Scientist: The target is a DUF86 domain-containing protein from the Terrabacteria group: MCAKPSERNWKMRVEDILDCIDKINRYTAGMDFDVFRADGKTIDAVIRNLEIIGEAASHIPEEIQARYPDLGWFEMRGMHNIIIHEYFGVSLAIIWHTITKDLAPLVSGLNNILRDKT

The starting binder is a nanobody, numbered sequentially rather than by an antibody scheme: QWQLVESGGGLVQAGGSLRLSCTASGFTISKYITGWYRQTAGNEREWVAMIIPGDMIGYADSVKGRFTISRDNAKNTVYLQMNSLKPEDTAVYYCATMLKYDPGGTSWGQGTPVTVSS

Structure prediction before any mutation:
Amino acid sequence: MCAKPSERNWKMRVEDILDCIDKINRYTAGMDFDVFRADGKTIDAVIRNLEIIGEAASHIPEEIQARYPDLGWFEMRGMHNIIIHEYFGVSLAIIWHTITKDLAPLVSGLNNILRDKT
Amino acid sequence: QWQLVESGGGLVQAGGSLRLSCTASGFTISKYITGWYRQTAGNEREWVAMIIPGDMIGYADSVKGRFTISRDNAKNTVYLQMNSLKPEDTAVYYCATMLKYDPGGTSWGQGTPVTVSS
């Protein structure tokens, strides 16, 4: 039997988040902050993927998020807000901290959600 | 009540030093991005320094090498050590906290005036 449309939609959102994290990690592999801040093309690609993470997380049903309360749903939903911090130099430092410190802890929890048969 | 209180401002001769403090009450300062800003009469507030949860620190070019931001989690306080002060550093200094993922949650202190005489 085909999966319900709502179940298919939110699991695809989880997969989108994981894909975005993988892309960000690949694009920034081997960089330090000085290299990153000088690479406008990589900055733009990272920002795009953070926006997609935020949008995808915001479309996952609240009841699903409640089943995994320790996963950083609030942080994921808000990732697009990083770009609009008033002082642009501050935004690059925040982006770099986010991609180097905040994304990796999400991966195992997001994979567990996809493996959960309930 | 959630508050930020700056202290340590005053009058100092050029070449001197001051240490500003920003103490939080009602919340844990280390969970927030904390920044120092300054404002002279008739001008917009200027970013000076920031510290992000974890270990990332940034400075405006005009203060690099002279100012140091730090955090003491046990005292719930962020410091700005200002060395080699110049008359152009004269301003009202403000501490502000913001959430990485919710910029609408920015909180400001009331400011501490610093005057650097020649």

Where do they meet?

Colleague: On a mostly helical surface. The binder's CDR1 and CDR2 loops lie against target residues including V90, I94 and H97, its CDR3 reaches target E75, I82, H85 and D102, and its framework covers target Y87. All structures and binding effects here are computed, not measured. Each trial is compared with the best design so far, the reference.

Scientist: What does I33->V do in CDR1?

Colleague: Predicted binding is about unchanged, so isoleucine stays. Binder I33 rests against target I94. The variant has no reliable modelled placement, so whether the shorter valine keeps that contact is unclear.

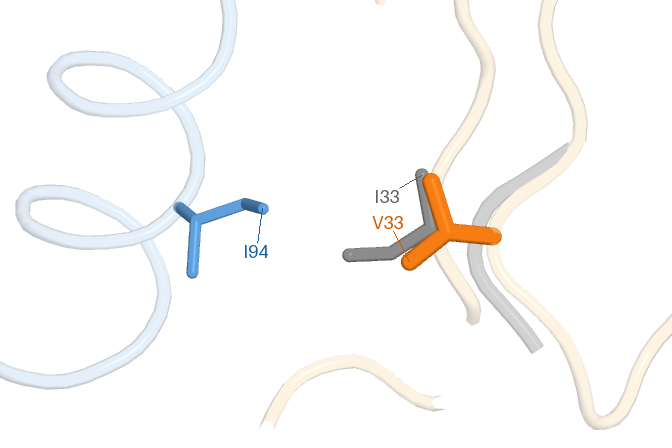
Binder I33->V beside target I94, with the old side chain gray, the new one orange and target residues blue. The close-ups each come from a single predicted structure, whose polar contacts are dashed; the description keeps to bonds found in a majority of the models.

Scientist: And G54->D, in CDR2?

Colleague: It is predicted to boost binding and becomes the reference. Glycine makes no steady contact, whereas aspartate hydrogen-bonds to target H97, probably helping to anchor the loop. Binder K100 also gains a hydrogen bond to target T98.

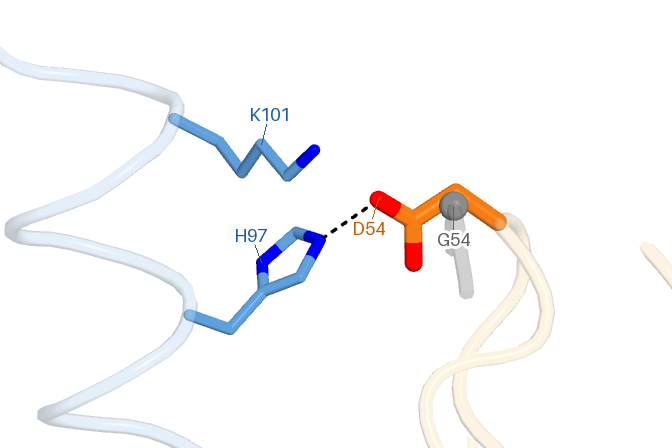
Binder G54->D with target H97 and K101.

Scientist: What about M50->Q in CDR2 with L99->R in CDR3?

Colleague: The pair is predicted to diminish binding and is dropped. Binder M50 lies against target V90, A93 and I94, while binder L99 only grazes target H85. The variant cannot be placed confidently. Polar glutamine may suit that hydrophobic patch poorly, but either substitution could be responsible.

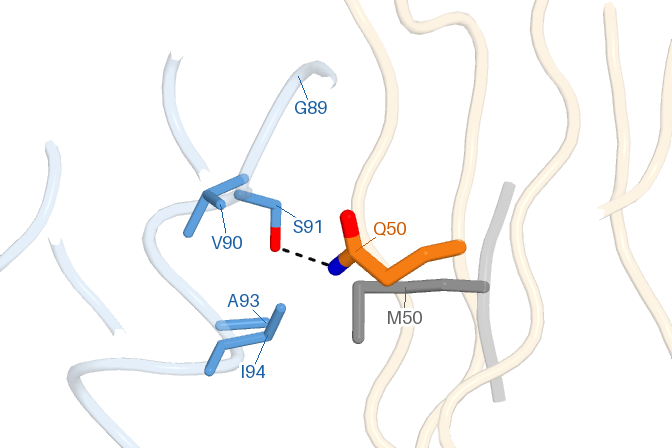
Binder M50->Q with target V90, A93 and I94.

Scientist: How does Y101->H fare in CDR3?

Colleague: It is predicted to diminish binding, so tyrosine stays. Binder Y101 touches target E75, G78, M79 and I82, with a backbone hydrogen bond to N81 and another hydrogen bond to D102. The smaller histidine may not span that surface, though its placement is uncertain.

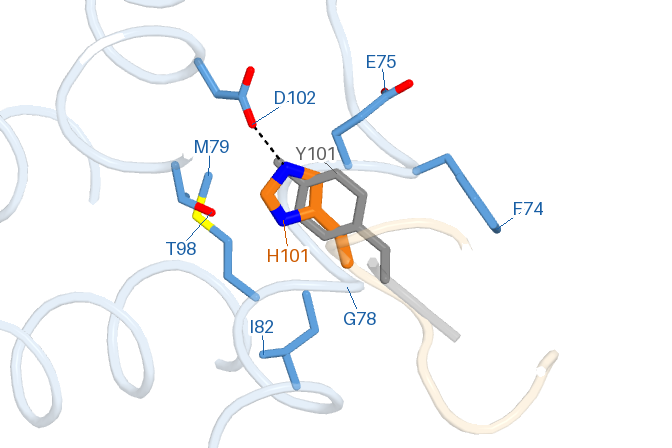
Binder Y101->H with target E75, G78, M79, I82 and D102.

Scientist: Suppose CDR2 takes both I52->V and Y59->F?

Colleague: Predicted binding holds level, and neither is kept. Valine touches target H97 just as isoleucine does. Binder F59 makes a backbone hydrogen bond to target R37, where tyrosine has no steady contact, and binder K64 gains a salt bridge to target D34. The extra contacts bring no evident net benefit.

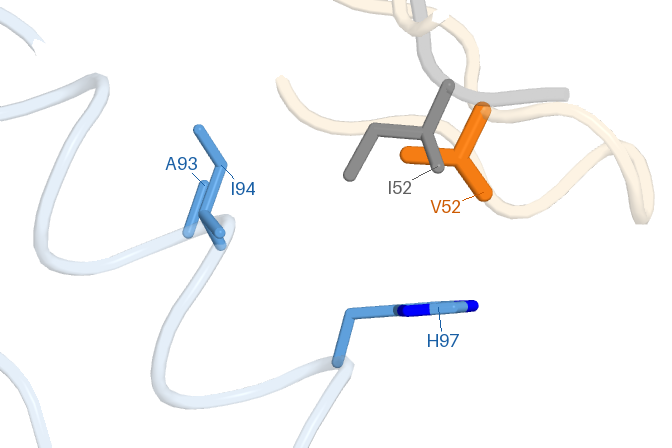
Binder I52->V with target A93, I94 and H97.

Scientist: What happens with K100->S in CDR3?

Colleague: This substitution is predicted to diminish binding sharply, so lysine remains. Binder K100 lies along target I82 and I94, hydrogen-bonds to H97 and T98, makes a backbone hydrogen bond to H85 and forms a salt bridge with D102. Serine yields no dependable pose, and presumably lacks both the reach and the charge for this job.

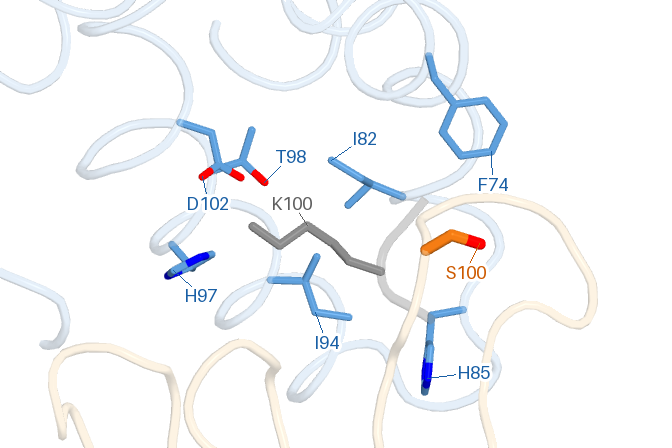
Binder K100->S with target I82, I94, H97, T98 and D102.

Scientist: And I52->T together with Y101->H?

Colleague: Together they are predicted to diminish binding greatly, and both are discarded. In the reference, binder I52 touches target H97 and binder Y101 spans target E75 to I82. The variant's contacts are uncertain. Since the histidine alone costs less, threonine probably adds to the loss, perhaps because binder position 52 prefers a nonpolar side chain.

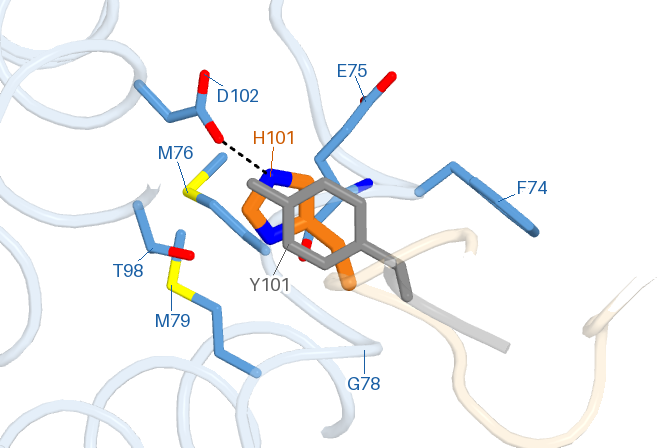
Binder Y101->H with target F74, E75, G78, M79 and D102.

Scientist: What does I52->F do alone?

Colleague: It is predicted to boost binding greatly, giving a new reference. Where isoleucine touches only target H97, phenylalanine reaches both I94 and H97, so its broad ring plausibly fills the space better. Elsewhere, binder K64 forms a salt bridge with target D34, and binder Y101 gains contact with target F74.

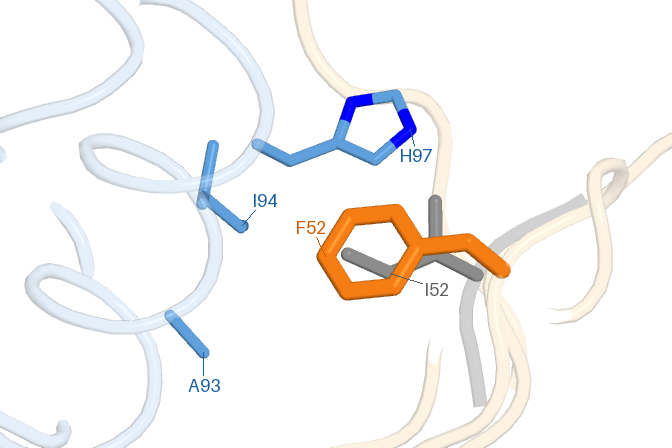
Binder I52->F with target A93, I94 and H97.

Scientist: And F52->R at the same position?

Colleague: Arginine is predicted to diminish binding severely, so F52 is kept. No trustworthy pose emerges, but a flexible, charged side chain seems a poor replacement for a ring lying against target I94 and H97.

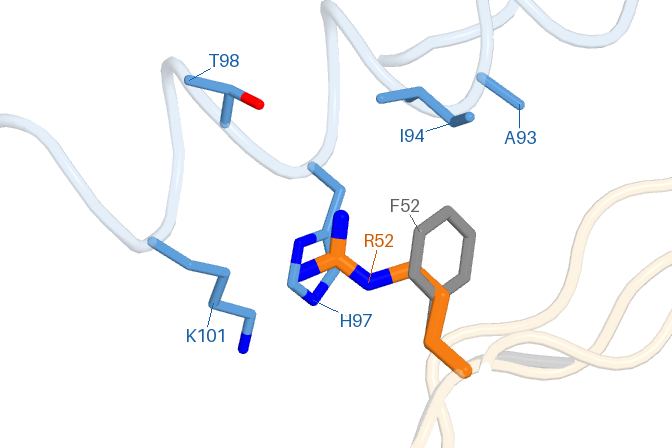
Binder F52->R, laid onto the earlier design's pose, with target I94, H97 and K101.

Scientist: How about M56->D with G58->A, both in CDR2?

Colleague: This pair is predicted to boost binding, and both carry forward. Binder M56 touches target W96 and H97. Aspartate keeps the H97 contact and adds a salt bridge to target K101, which binder D54 now pairs with too. Binder A58 just brushes target A93, where glycine has no steady contact. The charge pairing may outweigh a new close approach between acidic binder D61 and target D34, but neither substitution is isolated.

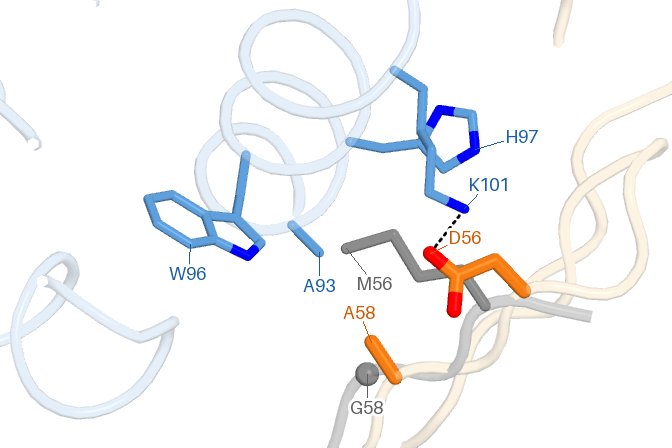
Binder M56->D and G58->A with target A93, W96, H97 and K101.

Scientist: What comes of D56->E?

Colleague: There is no appreciable change in predicted binding, so D56 stays. Glutamate keeps the contact with target H97 and the salt bridge to target K101, and also leans on that lysine. Binder D54 loses its own bridge, so the changes may cancel.

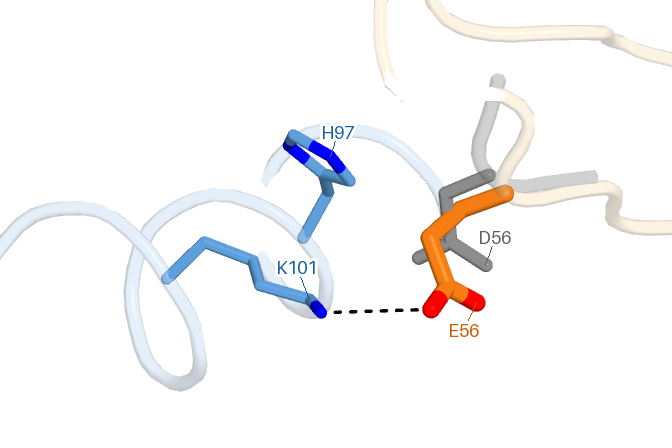
Binder D56->E with target H97 and K101.

Scientist: And D56->W with L99->W?

Colleague: Binding is predicted to stay about the same, and the reference stands. Binder W56 trades the salt bridge to target K101 for broader packing across target F33, A93, W96 and H97, possibly an even exchange here. Binder W99, like leucine, only skims target H85, while binder P103 gains contact with target I84.

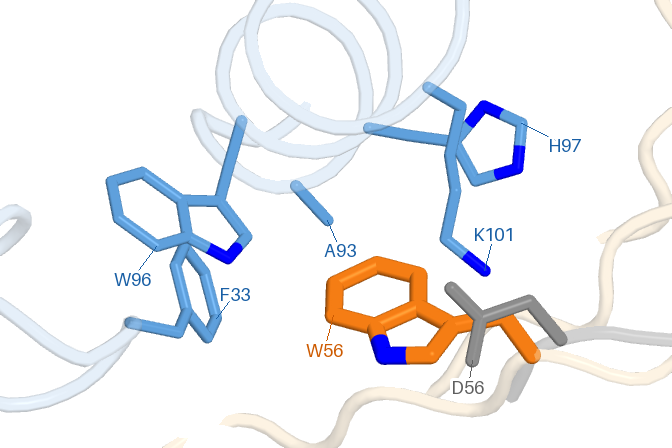
Binder D56->W with target F33, A93, W96, H97 and K101.

Scientist: What about I33->L with D54->F?

Colleague: They are predicted to diminish binding steeply, and neither is retained. Leucine still touches target I94, but phenylalanine gives up aspartate's bonds to target H97 and K101 and finds no steady partner. Binder M50 also loses target I94, although binder D56 gains a hydrogen bond to target H97. Losing D54 is a likely cause, though leucine may contribute.

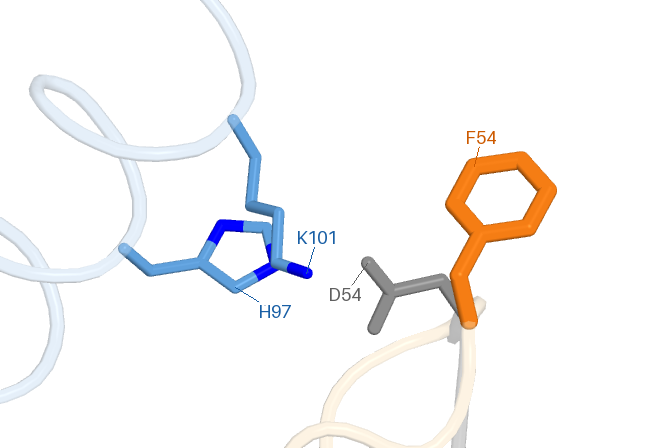
Binder D54->F with target H97 and K101.

Scientist: How does D54->Y do alongside P103->S in CDR3?

Colleague: This trial is also predicted to diminish binding greatly, leaving the reference in place. Tyrosine makes no lasting contact, and binder D56 again picks up the hydrogen bond to target H97. Binder P103 touches target N81, whereas serine only grazes target H85, and binder Y101 loses target M79. Both trials that replace D54 fare badly, which suggests the aspartate matters, but each carries a second substitution.

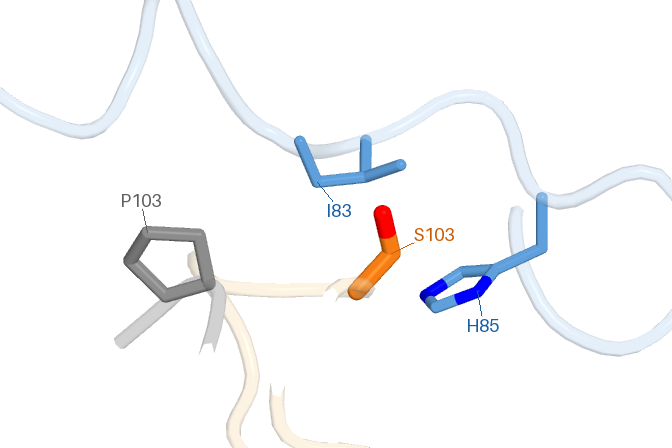
Binder P103->S, with the old binder laid onto the new pose, beside target I83 and H85.

Scientist: What about D56->W with Y101->R?

Colleague: The combination is predicted to boost binding and becomes the reference. Binder W56 again exchanges the salt bridge for packing across target F33, A93, W96 and H97. Binder R101 touches only target E75, giving up tyrosine's wider packing and its hydrogen bond to target D102, so its own contacts do not explain the gain.

The interface also shifts. Binder Y37 and R45 gain contact with target Y87, and binder M98 with target V90. Binder W47 loses target A93, binder M50 loses target I94, and binder K100 loses its hydrogen bond to target T98.

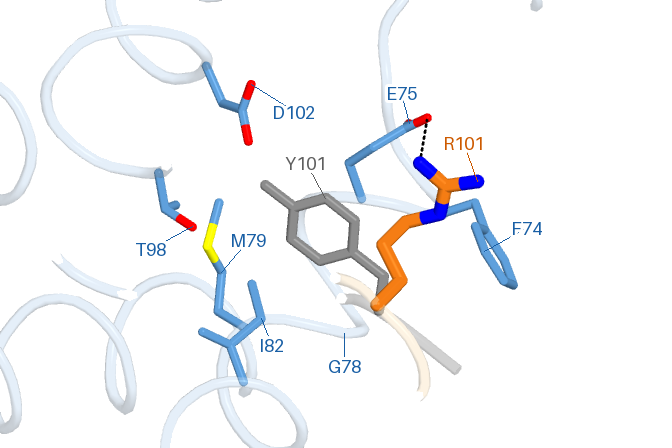
Binder Y101->R with target F74, E75, M79, I82 and D102.

Scientist: And W56->D in that design?

Colleague: The reversal is predicted to diminish binding, so tryptophan stays. Aspartate touches only target H97, losing F33, A93 and W96 without regaining the salt bridge. This isolates a benefit of W56 when the binder carries R101, probably from covering hydrophobic surface. The level result alongside L99->W suggests that the benefit depends on context.

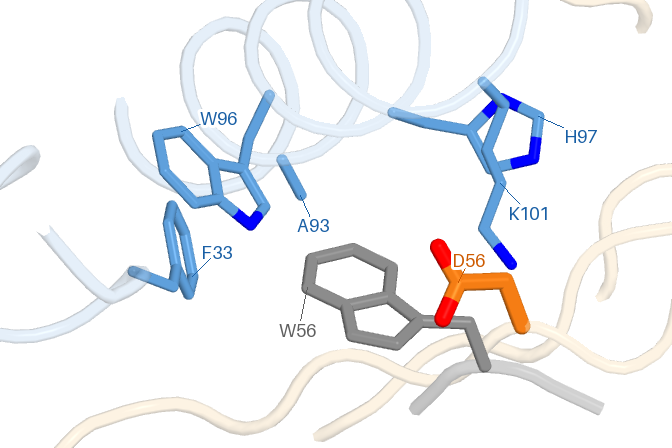
Binder W56->D with target F33, A93, W96 and H97.

Scientist: Which design ranks best overall?

Colleague: The one carrying I52->F, G54->D, M56->W, G58->A and Y101->R. Together these are predicted to boost binding greatly over the start, with a confidently modelled interface.

Its sequence is: QWQLVESGGGLVQAGGSLRLSCTASGFTISKYITGWYRQTAGNEREWVAMIFPDDWIAYADSVKGRFTISRDNAKNTVYLQMNSLKPEDTAVYYCATMLKRDPGGTSWGQGTPVTVSS

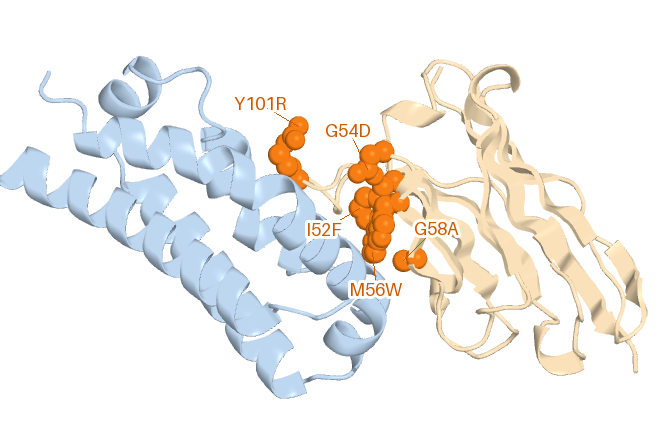
The whole final complex, with the target pale blue, the binder pale orange and side chains that differ from the start as orange spheres.

Scientist: So what does this target want from a binder?

Colleague: The predictions favor surrounding target H97 with complementary side chains. On the binder, that means phenylalanine at 52 against target I94 and H97, aspartate at 54 for target H97 and K101, and lysine at 100, long enough to lie along target I94 and pair with target D102.

At binder position 56, they favor tryptophan over target F33, A93 and W96 when the binder has R101, while an acidic residue does comparably in designs with Y101. Nonpolar binder residues, including Y37, W47 and M50, cover target Y87 and V90, though none of these three is varied alone.

The substitutions to avoid are arginine at 52, serine at 100 and histidine at 101. Paired trials also argue, less directly, against threonine at 52, aromatic rings at 54, and glutamine at 50 combined with arginine at 99.